# A helical minibinder against CasB

Let's begin with the surface the binder covered, a stretch of helices and loops rich in arginine, with a few leucines and aromatic rings among the charges. It belongs to the CRISPR Cascade subunit CasB from Methylomagnum ishizawai. All the structures and binding changes here came from a computational model judging predicted interfaces, and none was measured.

The target sequence: MTPTPPQPFPPATTVDALGRILASNQLPPGDRAALRRMTPARRPPLAFFRLACRALPPDWETHHHEWATVVAGMALMCPEPHRPGRSVGVALAEAGLSESRLERLLVAEGEFLGTTLLRTAYFLGTKQLPLDWIEFARLLFVTDRDEREAVRLAIARDFYRPPEARPRRN

The starting binder, 63 residues long: SKARERAKELSKILINEFGVEIEEIKHVYGLVASAGEDSGDIEEVYENIAKELEKYLEEFKNQ

Folding the sequences together gives this model.
Amino acid sequence: MTPTPPQPFPPATTVDALGRILASNQLPPGDRAALRRMTPARRPPLAFFRLACRALPPDWETHHHEWATVVAGMALMCPEPHRPGRSVGVALAEAGLSESRLERLLVAEGEFLGTTLLRTAYFLGTKQLPLDWIEFARLLFVTDRDEREAVRLAIARDFYRPPEARPRRN
Amino acid sequence: SKARERAKELSKILINEFGVEIEEIKHVYGLVASAGEDSGDIEEVYENIAKELEKYLEEFKNQ
Repeated sequence: MTPTPPQPFPPATTVDALGRILASNQLPPGDRAALRRMTPARRPPLAFFRLACRALPPDWETHHHEWATVVAGMALMCPEPHRPGRSVGVALAEAGLSESRLERLLVAEGEFLGTTLLRTAYFLGTKQLPLDWIEFARLLFVTDRDEREAVRLAIARDFYRPPEARPRRN
Repeated sequence: SKARERAKELSKILINEFGVEIEEIKHVYGLVASAGEDSGDIEEVYENIAKELEKYLEEFKNQ
């Protein structure tokens, strides 16, 4: 019997559910605001643990820093943080992220990655520009060096794509 | 600047009256400053920091 191929991480169903929950009235009063205030360096609030038990995979504690960063970033981008299939690179280009900020995001690692990712999410939220958080969160979750580089390259490639179909007003 | 002093005042209220950690305040400053980095308009950055801190204050007052 052949082993099941590795599934993409983070799981798409989890991220889709987080997007729906964070955009909705399904959270206890005040919880969305508390999630927006989370930082990578601080212990998550009770609001995070309530959400985690409800919506994250059973083994979420082994990645609780990554999940806390994803939840915080998505909360910063409410009311619509997550749009499946919405290329990260395209969203960043549409938002007007500078090339130097893109470079800092793509080379970031460790605690600096968490901080930089939240700052990027906040920026996107000010522009009301959703993106595919499954793709974006792979910057946090992928540990294989070659796969991580492929994630970075895909974001950069899409960032530099010509804006042939961009909406315009005459 | 008026916006800078307003942000400082709101930070003090949040810390002293509502027990917000100074690290949370620093995080807000970092988020907003990063978002405004390319404009170079520091007064606009402070205006936006004050706006974010006002949202925090309203949230805490309504708890």

The binder's second helix lay across the target's L76, L118, R119, Y122 and F123, and reached toward S98, R101 and R104. Its third helix faced the target's A33, R36 and R37. Each step made substitutions in the incumbent, the best design up to that point, and was compared with it.

## Along helix 2

Here's what D38S, in helix 2, did to this binder: it lowered the predicted affinity. The aspartate had hydrogen bonded to the target's S98, whereas serine, shorter and uncharged, found no lasting partner. Hydrogen bonds from the binder's H27 and S34 went too. The starting design stayed.

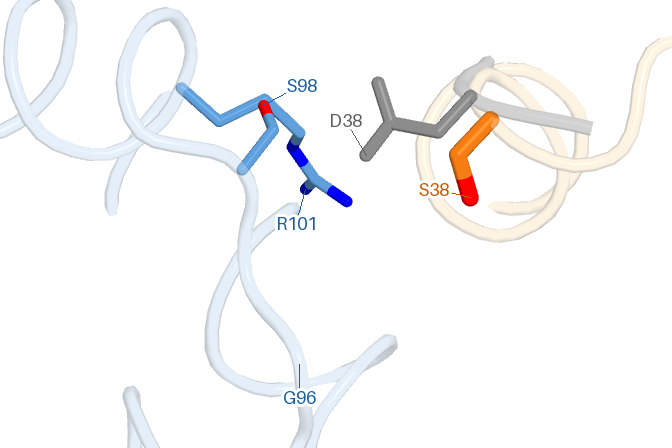
D38S near the target's G96, S98 and R101, with the old side chain gray, the new one orange and target residues blue. Throughout, dashed lines are the polar contacts of just the one model drawn; the text counts only contacts that most of the models share.

According to the structural model, L31F/E37R/D38S greatly decreased binding, and the variant could not be placed reliably. The binder's L31 had nestled among the target's L76, L118, R119 and Y122, and its E37 had paired with the target's R104. An arginine facing arginines was plausibly unwelcome, but the substitutions could not be separated.

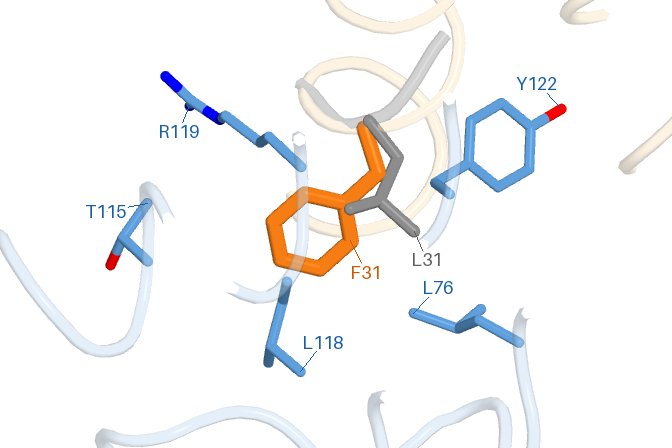
L31F by the target's L76, L118, R119 and Y122, with the variant laid onto the earlier pose.

Introduce G30Y/S34W/A35F, all in helix 2, and what you got was a steep predicted decline in binding. The new tyrosine and tryptophan both reached the target's R119, but position 34 gave up its side-chain hydrogen bond to R101. Phenylalanine kept only F123, where alanine had also touched the target's Y122. Perhaps so many rings crowded a close-fitting face.

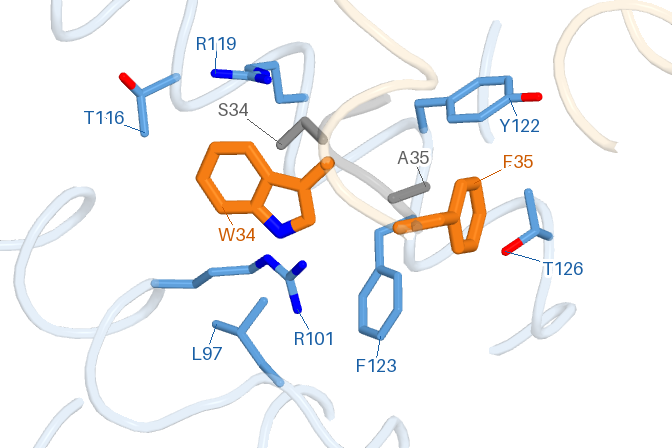
S34W and A35F beside the target's R101, R119, Y122 and F123.

The L31N variant's affinity was estimated to be far below the incumbent's. Of leucine's partners on the target, asparagine retained only Y122, letting go of L76, L118 and R119. This substitution came alone, so we could infer that a short polar amide was a poor filling for this largely nonpolar hollow.

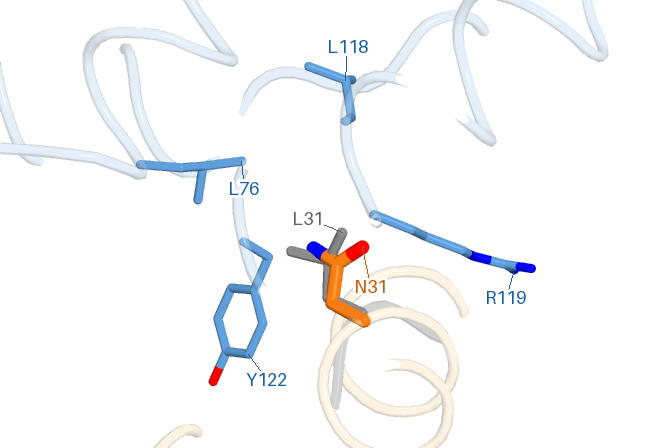
L31N among the target's L76, L118, R119 and Y122.

As for L31I/V32F/E59D, it sharply lowered the predicted affinity, leaving no trustworthy arrangement of the complex. The binder's V32 had rested against the target's Y122, and E59, in helix 3, against the target's A33. Altered branching, a larger ring or a shorter acid could each have disturbed the fit. The starting design remained the incumbent.

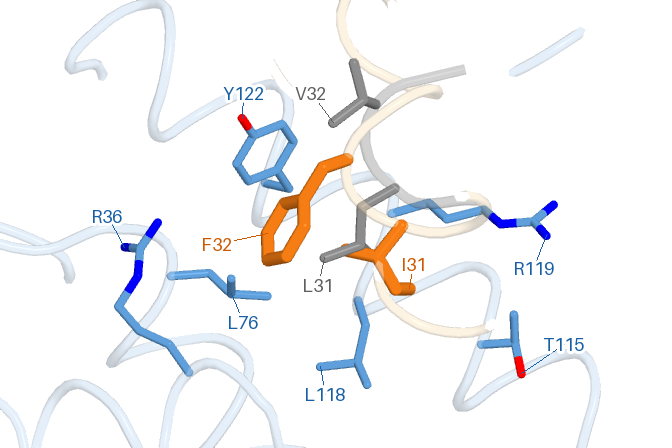
L31I and V32F near the target's L76, L118, R119 and Y122.

## Helix 3 and the flanking arginines

According to the model, Y56M, in helix 3, increased binding. Methionine leaned on the target's R37, just as tyrosine had, and some way off the binder's D38 gained a salt bridge to the target's R101. A flexible side chain may have followed the arginine's aliphatic stem more comfortably than a rigid ring. Y56M was carried forward.

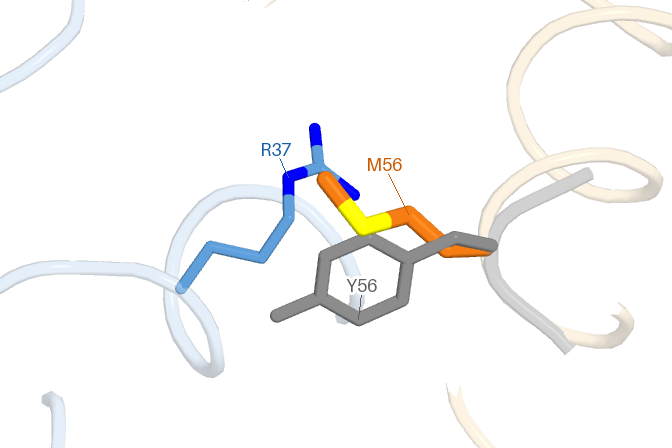
Y56M beside the target's R37.

Introduce H27N/G36Y into helix 2 and you got a decline in computed binding. Asparagine still touched the target's T39 but lacked histidine's hydrogen bond to the backbone of the target's M38. Tyrosine, replacing a glycine with no regular partner, merely grazed the target's T126. The binder's D38 also lost its new salt bridge, and the pair was dropped.

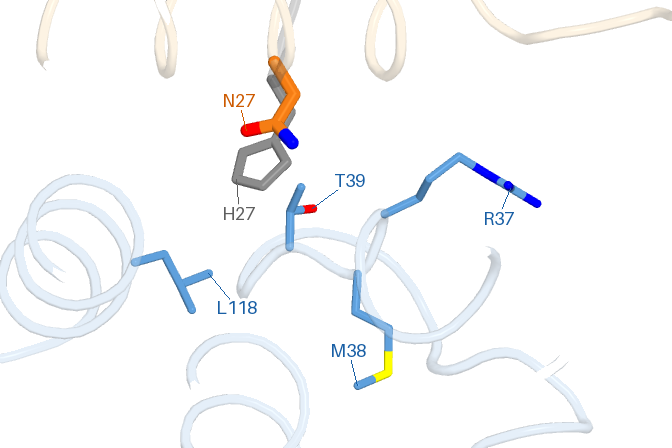
H27N near the target's R37, M38, T39 and L118.

For E21A/E37L/K55N, affinity was estimated to be much lower than the incumbent's, and no dependable complex emerged. The binder's loop residue E21 had formed a salt bridge with the target's R42, and the binder's E37 another with R104. Removing both plausibly outweighed any relief from taking the binder's positive K55 away from the target's R36.

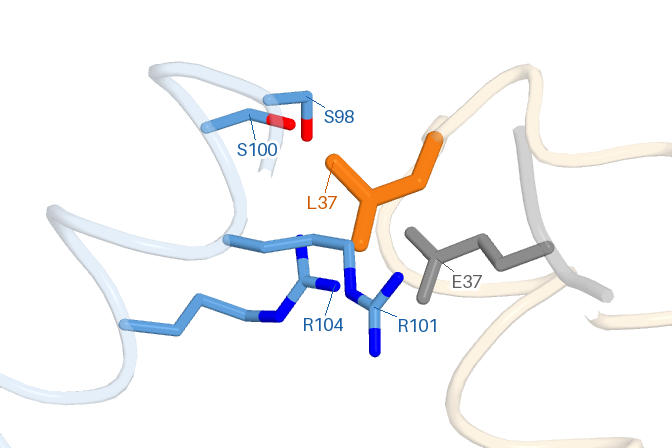
E37L near the target's S98, R101 and R104, with the variant laid onto the earlier pose.

Here's what V32L/F60T did: it cut the predicted affinity heavily, and the binder's position became uncertain. Valine had met the target's Y122, while phenylalanine, late in helix 3, had covered the target's R37. One site grew and the other traded a ring for a small polar group, and either might have been responsible.

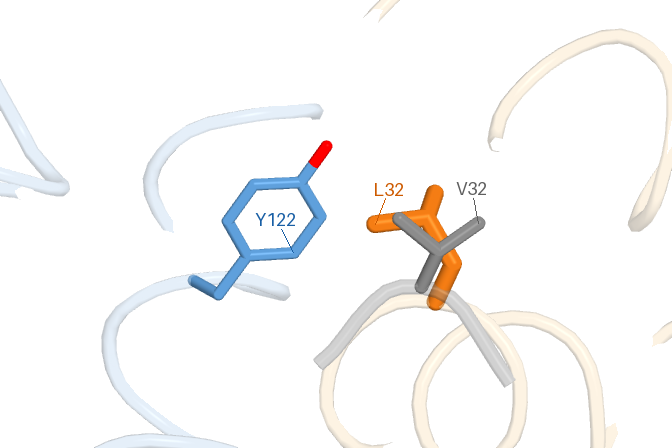
V32L next to the target's Y122.

In the structural model, A35M/E59R greatly decreased binding, again without a credible placement. The binder's alanine had sat against the target's Y122 and F123, where room may have been scarce. Its E59 had a salt bridge to the target's R37 in the incumbent, so arginine presumably turned attraction into repulsion. The Y56M design stayed.

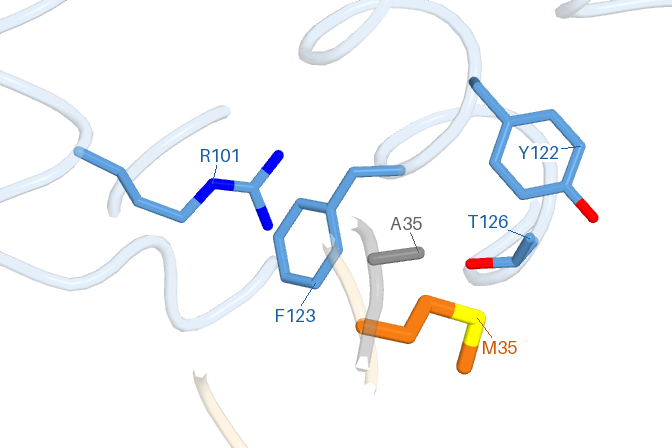
A35M near the target's R101, Y122, F123 and T126.

## Between the target's R37 and Y122

With L31F/F60L, what you got was a large predicted decline in binding. Phenylalanine at 31 kept all of leucine's neighbours, but the binder's A35 came away from the target's F123, and leucine at 60 no longer held the target's R37. Notice that keeping the same neighbours at one site did not ensure an equally good overall fit.

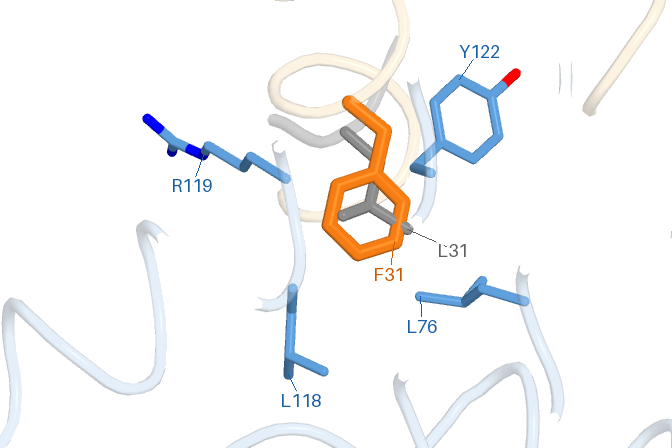
L31F among the target's L76, L118, R119 and Y122.

The E24D/E37D/M56R variant's affinity was estimated to be lower than the incumbent's. Shortening the helix 2 acids kept their charge but changed their reach: the binder's D24 switched from the target's R37 to R42, and its D37 lost both R101 and R104. Arginine at 56 still touched the target's R37, but brought positive charge near the target's R36.

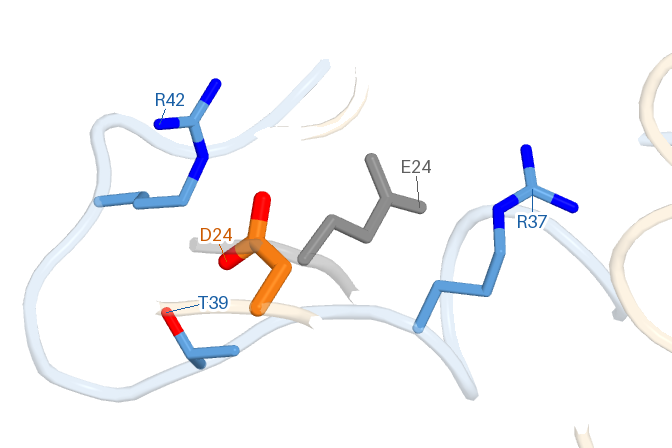
E24D among the target's R37, T39 and R42.

What did L31Y/D38Y/K55W do? It lowered the predicted affinity drastically, and the model could not settle on a bound structure. Large rings replaced the binder's central leucine, the aspartate that had engaged the target's S98 and R101, and the lysine beside the target's R36. Crowding and lost charge pairing were both plausible causes.

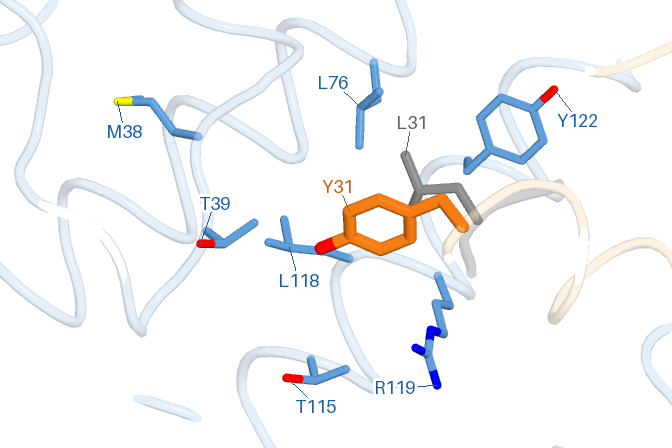
L31Y near the target's L76, L118, R119 and Y122.

According to the model, V32L/F60Q strongly decreased binding and left the docking in doubt. Glutamine offered the target's R37 a polar amide in place of a broad aromatic face. But leucine again replaced the valine beside the target's Y122, so we still could not tell which position mattered more.

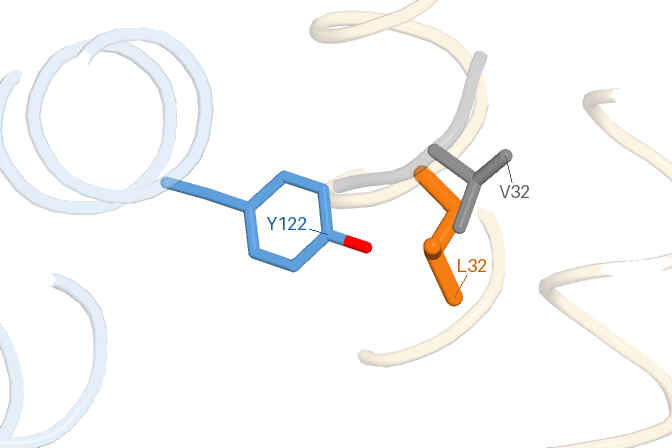
V32L beside the target's Y122.

Introduce L31F by itself and you got a steep fall in predicted binding. The ring touched the target's L76, L118 and Y122 but missed R119, and the binder shifted. Its H27 and V28 picked up the target's R37, while E21 lost its salt bridge to R42 and S34 its backbone hydrogen bond to R101. The hollow apparently suited leucine's shape better. The Y56M design was still the incumbent.

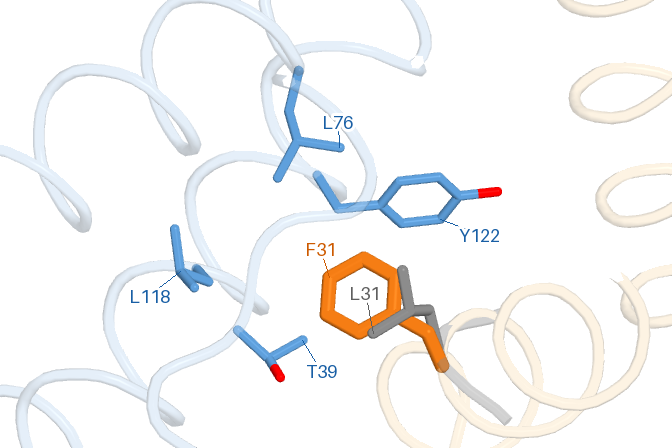
L31F near the target's T39, L76, L118 and Y122, with the old binder laid onto the new pose.

## The rim, the outer face and the centre

The E24Y/I42T variant's affinity was estimated to be higher than the incumbent's. Tyrosine, early in helix 2, gave up glutamate's salt bridge to the target's R37 but spread across that residue, T39 and R42. The binder's position 42, in helix 3, stayed off the interface, and its L31 slipped from the target's L76. A ring lying against arginines was an attractive explanation, though it was never tested alone. Both substitutions were carried forward.

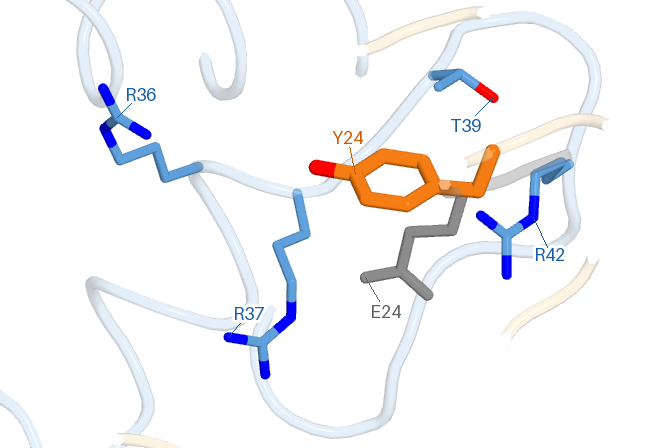
E24Y among the target's R36, R37, T39 and R42.

Here's what K2I/I13S/E17D, all in helix 1, did: it raised the predicted affinity. None of these positions held on to the target before or after. Elsewhere, the binder's E23 met the target's R42, H27 hydrogen bonded to the backbone of the target's M38, and L31 regained L76. Any effect was presumably indirect, and the contacts did not reveal its origin. This became the incumbent.

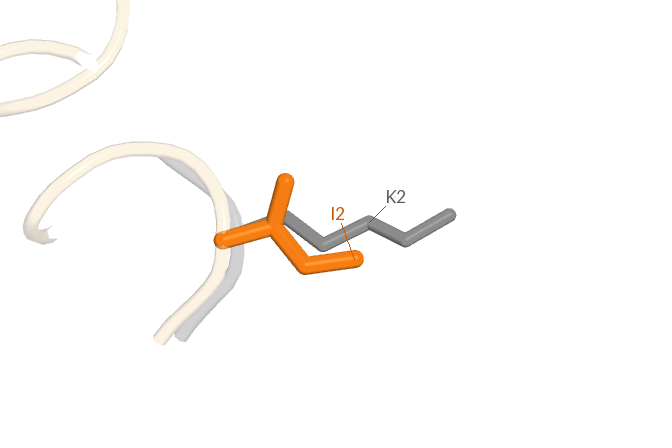
K2I, with no target residue close enough to be drawn.

According to the structural model, D38N/M56Y greatly decreased binding. Neutral asparagine exchanged aspartate's links to the target's S98 and R101 for a hydrogen bond to the backbone of G96. Tyrosine returned to its place against the target's R37. Earlier single substitutions had favored both the aspartate and the methionine, so each change may have contributed.

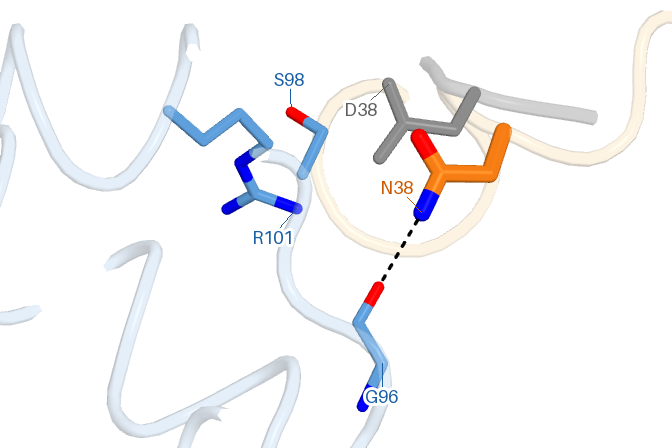
D38N near the target's G96, S98 and R101.

Introduce E21D/L31Q and the result was a large decline in computed binding. Aspartate preserved the binder loop's salt bridge to the target's R42. Glutamine hydrogen bonded to the backbone of the target's L118 and touched R119 and Y122, but lost the nonpolar contact with L76 and L118. Given L31N, the glutamine seemed the likelier cause. The incumbent stayed.

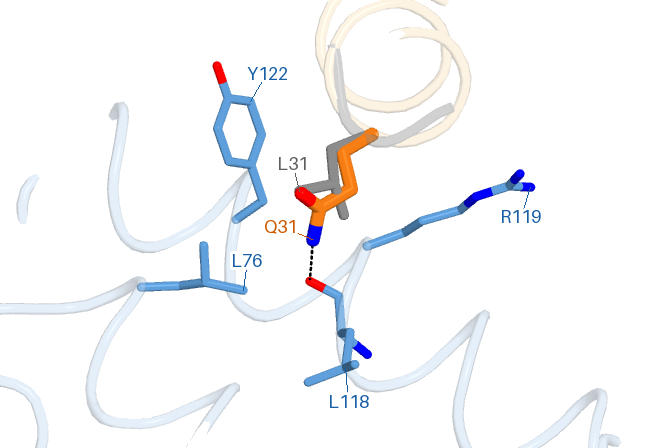
L31Q among the target's L76, L118, R119 and Y122.

## The interface as a whole

The best design carried K2I/I13S/E17D/E24Y/I42T/Y56M. It was predicted to bind far better than the start, with a confidently modelled interface.

Its sequence: SIARERAKELSKSLINDFGVEIEYIKHVYGLVASAGEDSGDTEEVYENIAKELEKMLEEFKNQ

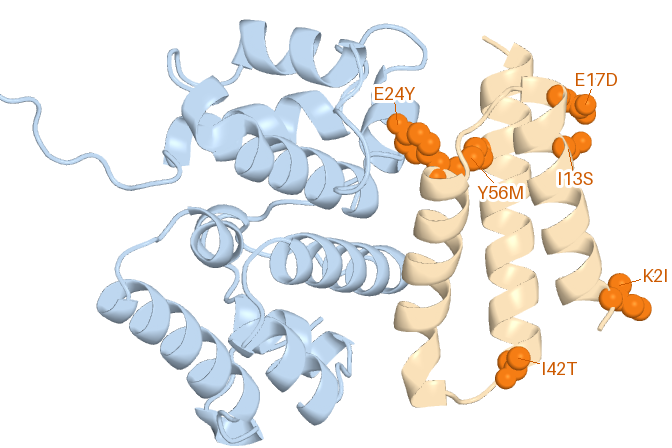
The final complex, with the target pale blue, the binder pale orange and side chains that differ from the start as orange spheres.

So what did this target want? At the centre, the predictions favored leucine at binder position 31, against the target's L76, L118, R119 and Y122. Both a polar amide and a larger ring fared much worse there on their own. Around it they favored keeping the compact G30, V32, S34 and A35, with H27 bonding to the target's backbone, although these were changed only in combinations.

Toward the edges, they favored binder acids that reached the target's arginines: E21 to R42, E37 to R104, D38 to R101 and E59 to R37. The binder's E52, never varied, engaged the target's R36 and Y122. Around the target's R37 they also favored broad or flexible side chains, most clearly methionine at 56, with Y24 and F60 supported less directly.

The things to avoid, by these predictions, were extra bulk in the middle of helix 2, loss of the acid at binder position 38, and new positive charge facing this arginine-rich surface.